Tuning a nanobody against a DUF192 domain-containing protein

The target, a DUF192 domain-containing protein from Eubacteriales: MKEKIYIEGKVVEAYIADTFFKRLTGYMFRKKPHHEAILLKPCNSIHTFFMFFNIDVYLLDENMNVIKKIKNLTPWKILPPMKGVKYVLEVPAT

The starting nanobody: QVQLVESGGGLVQTGDSLRLSCAASGRTFGIVVMGWFRQAPGKERELVAAIALFNGSTYYADFAKGRFTISRDNAKNMLYLRMSSLKPEDTAVYYCAALVVEGFGPNGIYYSYWGQGTQVTVSS

Backbone model:
Amino acid sequence: MKEKIYIEGKVVEAYIADTFFKRLTGYMFRKKPHHEAILLKPCNSIHTFFMFFNIDVYLLDENMNVIKKIKNLTPWKILPPMKGVKYVLEVPAT
Amino acid sequence: QVQLVESGGGLVQTGDSLRLSCAASGRTFGIVVMGWFRQAPGKERELVAAIALFNGSTYYADFAKGRFTISRDNAKNMLYLRMSSLKPEDTAVYYCAALVVEGFGPNGIYYSYWGQGTQVTVSS
């Protein structure tokens, strides 16, 4: 399932990762992105293990407001649980 | 917590084969992905091969395709890397790594665990 998400004055089409395995896998093992964006819901912790490109990460509250943006998150990282975060939007970095 | 111990490294010649082993112990139930990484002197650590435990899928870096094979023995909690047609540029410390999820439900917490490494040296 995909949804259009309004973020930073733009609309992006996001694949909805709403199961454990969808959230776990995300962009793993992809040499090139297979989705314009991935929305992890619910989610307050992520990893970039086994990824092959950088992503921009939007940390979102329960109302989809941006709490924080992390630019160019590189592979092989773990972001531990973050206060107030209910969803995470991942977008391939340019 | 998970402990990873690599073995099987050594000095070999160009064209030789070598099998690396990684013994996993501790709370291994939560391991979801395992892999081999390597680091040559003065270089960044790089992925060699990985296996997703939840579905058995494997991945190989381009330099490893056709020469290296990752495999796992679930009964023994062992991860292997069989390396063939070794070249001097394969000289590195090889690390075993595991991605672990702890907790249940949608908010599991991720941890990574790394072995201390085993040296592989390939002479010309």

The site on the target is largely hydrophobic. A helix presents Phe20, Phe21 and Leu24, while loops supply Phe29, Phe49, Phe50, Phe52, Trp76 and Ile78, along with the more polar Lys31, Asn44, Ser45 and His47. Numbering is sequential along each chain, with no antibody scheme applied.

Every structure and outcome here is a computed prediction, with no lab measurement behind it. Each mutant is built from and compared with the best design so far, called the template.

(1) The replacements p.Ile109Asp and p.Tyr110Val alter the binder's CDR3 loop, where Ile109 touches target Pro81 and Tyr110 lies against target Leu24, Ile46 and His47. The predicted verdict is an impaired binder. No reliable pose emerges. Losing hydrophobic surface is a plausible cause, but the two effects cannot be separated.

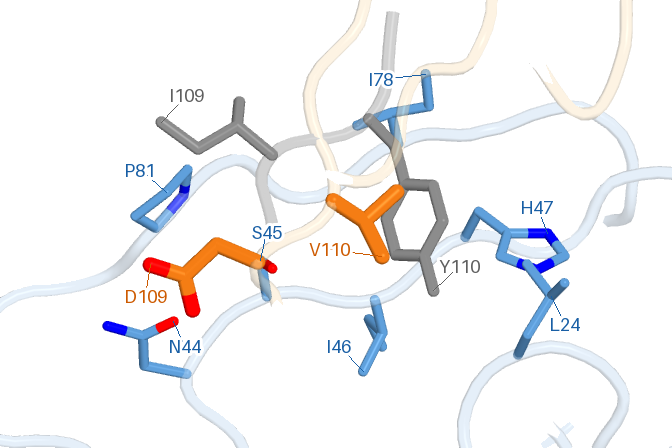
The p.Ile109Asp and p.Tyr110Val replacements, with old side chains gray, new ones orange, and target residues including Leu24, Ile46, His47 and Pro81 blue. Only one of the repeated predictions is pictured each time, with dashes for its possible hydrogen bonds; the discussion ignores those that don't recur across predictions.

(2) Here p.Leu99Pro is examined, changing a CDR3 leucine that nestles against target His47, Phe49 and Ile78. Predicted binding is greatly diminished, and the nanobody's placement becomes uncertain. Proline probably cannot fill the leucine's space, and may also distort the backbone.

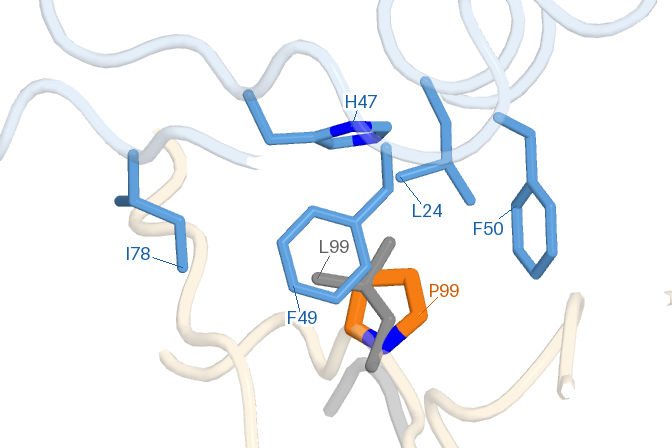
The p.Leu99Pro replacement near target His47, Phe49 and Ile78.

(3) In CDR1, p.Val33Ala trims a side chain resting on target Phe50. When it is modeled, the complex is essentially unaffected, and the template stays. Alanine still reaches Phe50, and the binder's framework Phe37 joins it there, perhaps offsetting the lost bulk.

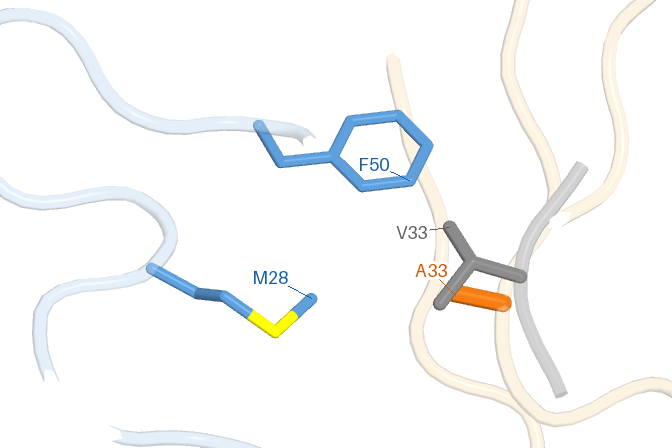
The p.Val33Ala replacement beside target Met28 and Phe50.

(4) With p.Leu99Arg, a charged residue replaces the CDR3 leucine that meets target His47, Phe49 and Ile78. The computed verdict is a severely impaired binder. There is no dependable pose to inspect, but arginine's length and charge probably suit this largely nonpolar patch poorly.

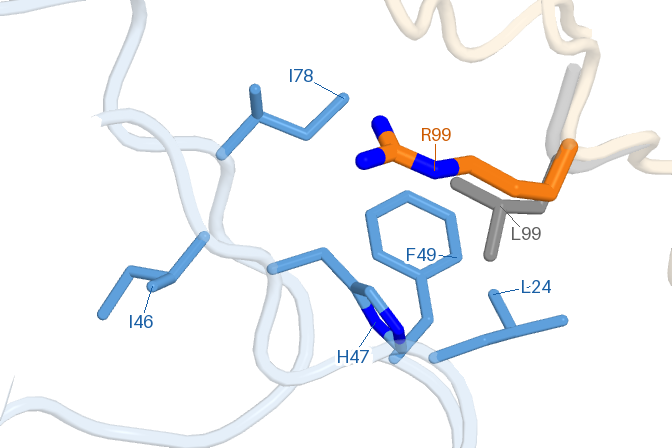
The p.Leu99Arg mutant overlaid on the template's pose, near target His47, Phe49 and Ile78.

(5) This mutant pairs p.Val33Ala, at the contact with target Phe50, with p.Gly108Pro, at a CDR3 glycine lacking a consistent partner. Predicted binding is enhanced, and both replacements enter the template. Ala33 keeps its contact, while Pro108 touches target Phe20 and makes a backbone hydrogen bond to target Ser45. Since p.Val33Ala alone is neutral, the gain likely comes from position 108, by itself or in combination.

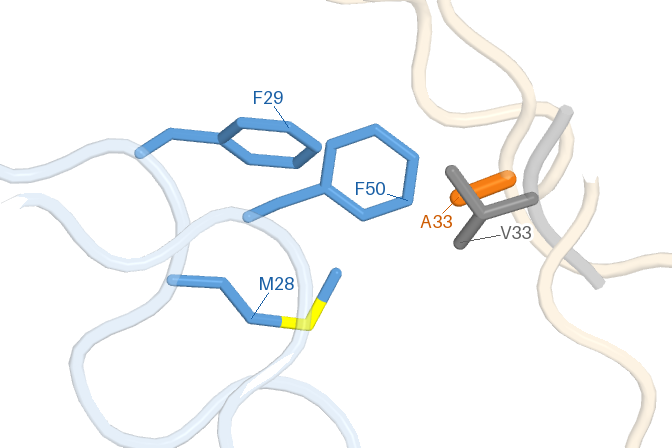
The p.Val33Ala replacement with target Met28, Phe29 and Phe50.

(6) In CDR2, p.Tyr59Val replaces a tyrosine that currently leans on target Phe29. The modeled complex is stabilized, and this mutant becomes the template. Val59 touches both Phe29 and Phe52 of the target, and binder Tyr60 gains a backbone hydrogen bond to target Lys31. The smaller side chain may let this strand settle closer.

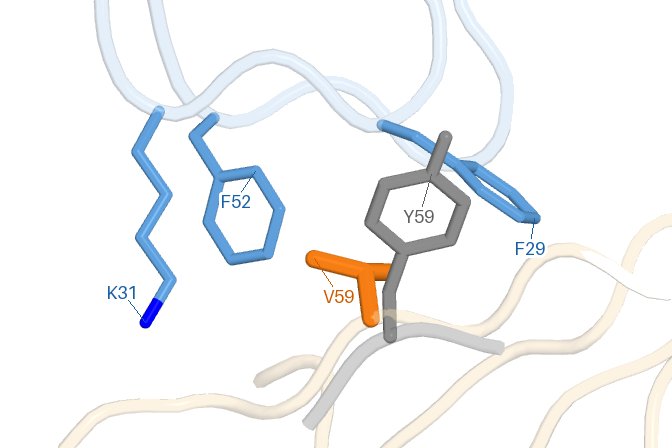
The p.Tyr59Val replacement among target Phe29, Lys31 and Phe52.

(7) The replacement p.Leu99Thr shortens the CDR3 side chain now lying against target His47 and Phe49. The prediction is a much weaker binder, with no trustworthy pose. Threonine, arginine and proline differ widely, so their shared result suggests a need for leucine's particular size and nonpolar shape.

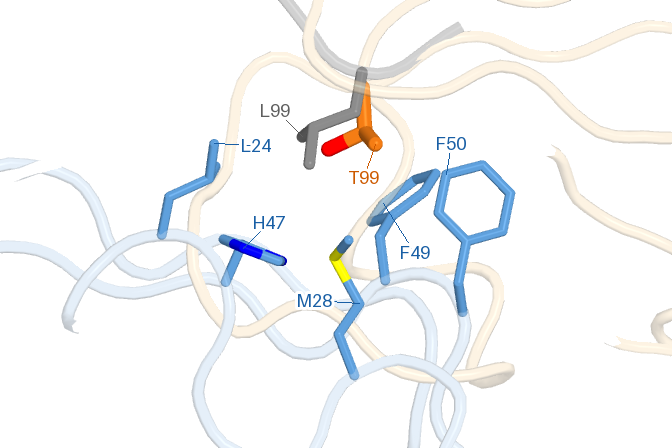
The p.Leu99Thr mutant overlaid on the template's pose, near target His47, Phe49 and Phe50.

(8) Here p.Phe104Tyr and p.Pro108Asn are examined in CDR3, where Phe104 touches target Phe20 and Pro108 has its backbone bond to target Ser45. Predicted binding is about the same, so neither is kept. Tyr104 has no stable contact and binder Asn107 leaves target Asn44, but Asn108 preserves the Ser45 bond and meets Phe20. That bond may matter more than the proline ring itself.

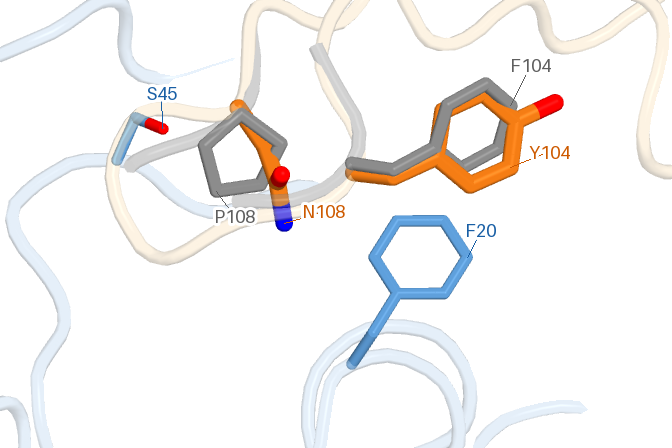
The p.Phe104Tyr and p.Pro108Asn replacements with target Phe20 and Ser45.

(9) In CDR2, p.Phe54Asp swaps out a ring that sits against target Phe21, Leu24 and Met28. When it is modeled, the complex is destabilized. Asp54 retains only Phe21, although binder Ile109 picks up target Pro81. A short, charged side chain is probably poor cover for this greasy surface.

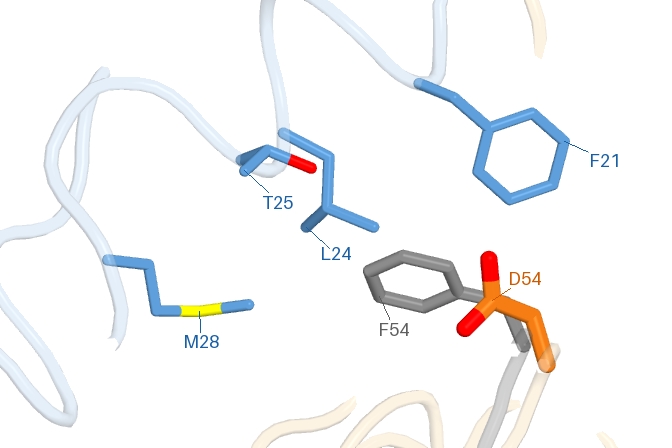
The p.Phe54Asp replacement facing target Phe21, Leu24 and Met28.

(10) The CDR2 pair p.Phe54Gly and p.Ser57Ile changes that same ring, along with a serine touching target Phe29. The predicted verdict is an impaired binder. Gly54 makes no lasting contact, and Ile57 only grazes Phe29. This fits a need for hydrophobic bulk at position 54, though the isoleucine could also contribute.

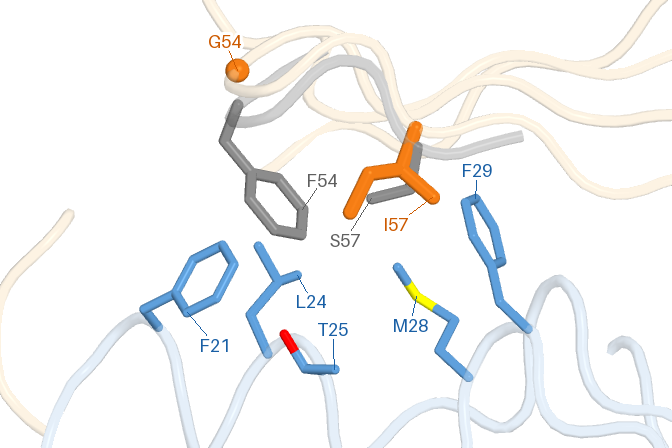
The p.Phe54Gly and p.Ser57Ile replacements near target Phe21, Leu24, Met28 and Phe29.

(11) Here p.Ala33Asp is examined, at the CDR1 alanine that contacts target Phe50. Predicted binding is sharply diminished. Aspartate still touches the ring, so the likely cost is burying a charge where the nonpolar valine and alanine are both tolerated.

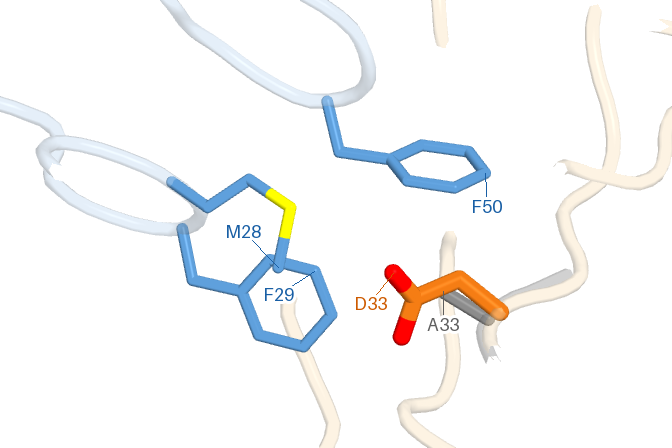
The p.Ala33Asp replacement beside target Met28, Phe29 and Phe50.

(12) In CDR3, p.Phe104Met and p.Ser112Trp change residues that touch target Phe20 and Phe49, respectively. The modeled complex is strongly destabilized. Both contacts survive, Trp112 adds target Trp76, and binder Val59 reaches target Phe50. However, the binder's Phe37 and Leu47 lose Phe50, and Leu47 also loses target Phe52. The bulky tryptophan may wedge the framework away, but neither replacement is tested alone.

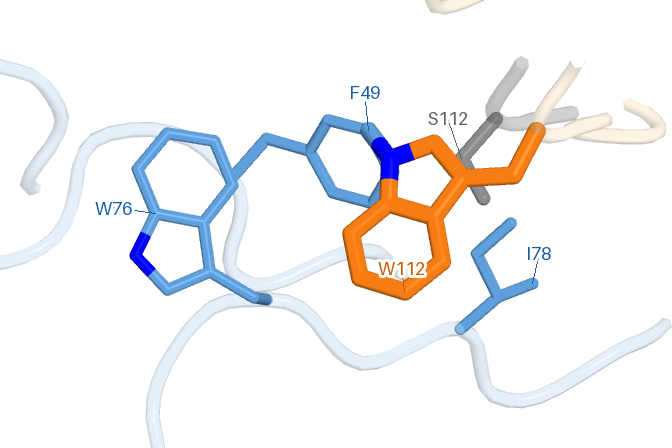
The p.Ser112Trp replacement with target Phe49, Trp76 and Ile78.

(13) The replacement p.Gly35Ala adds a methyl group to a CDR1 residue that just brushes target Phe50. The computed verdict is a weaker binder. Ala35 finds no regular partner, binder Phe37 and Leu47 come off Phe50, and binder Trp114 comes off target Phe49. Even this little extra volume may displace neighboring side chains.

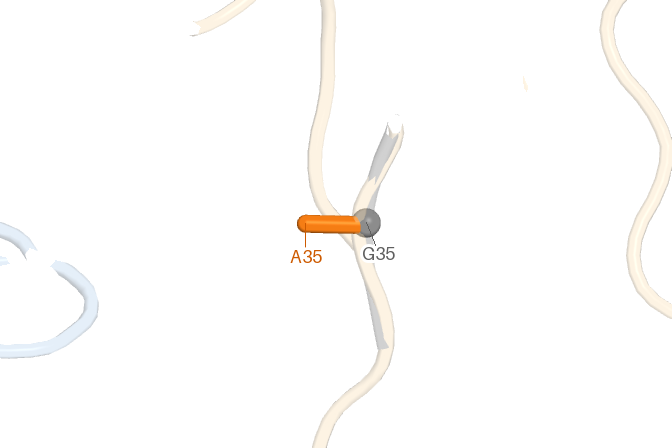
The p.Gly35Ala replacement, with the earlier binder overlaid on the new pose and no target residue close enough to draw.

(14) Here p.Asn107Ser is examined, at a CDR3 asparagine resting against target Asn44. Predicted binding is enhanced, and the template takes the serine. Ser107 hydrogen bonds to Asn44, and the backbone of binder Pro106 bonds to the backbone of that same residue. A shorter polar side chain seems to let the two loops align.

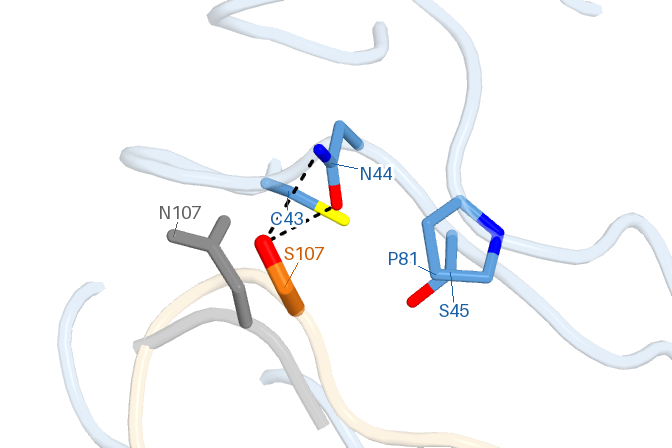
The p.Asn107Ser replacement near target Cys43, Asn44, Ser45 and Pro81.

(15) This mutant combines p.Gly35Arg, at the glycine skimming target Phe50, with p.Ser107Tyr, at the serine bonded to target Asn44. When it is modeled, the complex is heavily destabilized, and no pose can be trusted. Either replacement could be responsible: arginine enters a spot where even alanine is unfavorable, and tyrosine may disrupt the loop's hydrogen bonds.

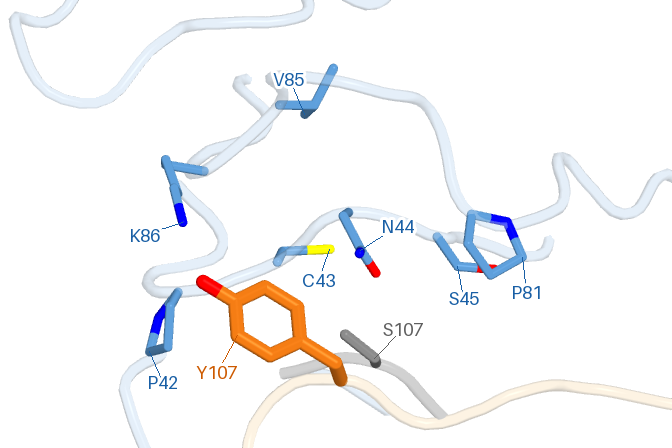
The p.Ser107Tyr replacement with target residues including Pro42, Asn44 and Pro81.

(16) In CDR3, p.Ser112Gly removes a side chain that meets target Phe49. The predicted verdict is an improved binder, which becomes the template. Gly112 only lightly contacts target Phe49 and Ile78, while binder Ser107 gains target Pro81. The binder's Ser57, Tyr110 and Trp114 lose target Phe29, Leu24 and Phe49, respectively. These contacts do not readily explain the gain, though glycine may relax the loop.

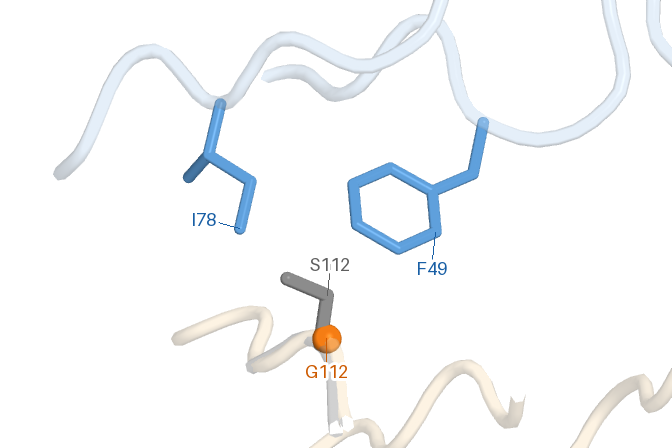
The p.Ser112Gly replacement beside target Phe49 and Ile78.

(17) Here p.Tyr110His is examined, changing a CDR3 ring that lies on target Ile46, His47 and Ile78. Predicted binding is diminished. Histidine keeps those partners and adds target Ser45, so lost contacts are not the explanation. Its smaller, more polar ring may cover the isoleucines less well.

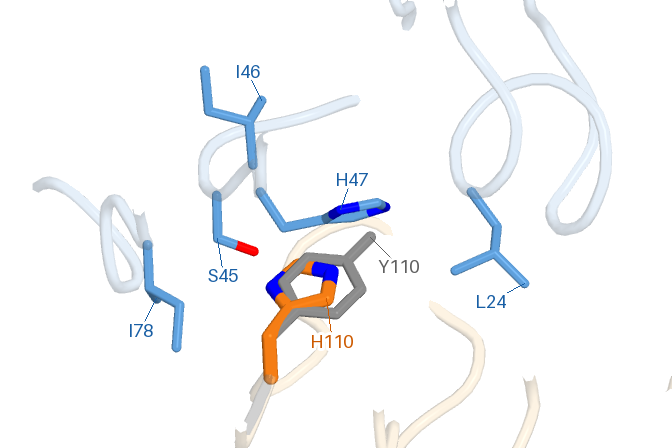
The p.Tyr110His replacement among target Ser45, Ile46, His47 and Ile78.

The best design overall is mutant 16, carrying p.Val33Ala, p.Tyr59Val, p.Asn107Ser, p.Gly108Pro and p.Ser112Gly. It is predicted to bind far better than the starting nanobody, with a confidently modeled interface.

Its sequence: QVQLVESGGGLVQTGDSLRLSCAASGRTFGIVAMGWFRQAPGKERELVAAIALFNGSTVYADFAKGRFTISRDNAKNMLYLRMSSLKPEDTAVYYCAALVVEGFGPSPIYYGYWGQGTQVTVSS

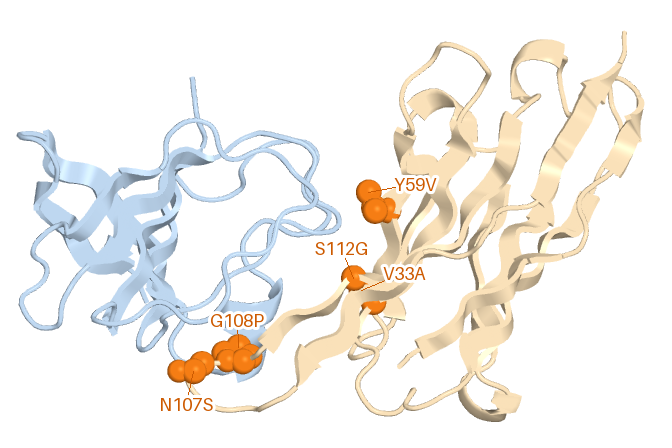
The whole final complex, with the target pale blue, the binder pale orange, and side chains that differ from the start as orange spheres.

For this target, the predictions favor a binder with well-fitted hydrophobic anchors. Leu99, against target His47 and Phe49, tolerates none of the replacements tried. Phe54 covers target Phe21 and Leu24, and Tyr110 suits target Ile46, His47 and Ile78 better than histidine does. Around target Phe29, Phe50 and Phe52, the favored arrangement is a small nonpolar residue at binder position 33, glycine at 35 and a compact valine at 59, with framework Phe37 and Leu47 in contact.

At the site's polar edge, the models favor hydrogen bonds from binder residues 106 to 108 to target Asn44 and Ser45, with serine at 107 and a residue such as proline at 108. Target Lys31 takes a backbone hydrogen bond from binder Tyr60 and a salt bridge from Asp62, though the binder's like-charged Lys65 sits nearby; these framework positions are untested.

The predictions argue against charge at binder positions 33, 54 and 99, against shrinking the anchors, and against added bulk at 35 and probably at 112, where glycine does best.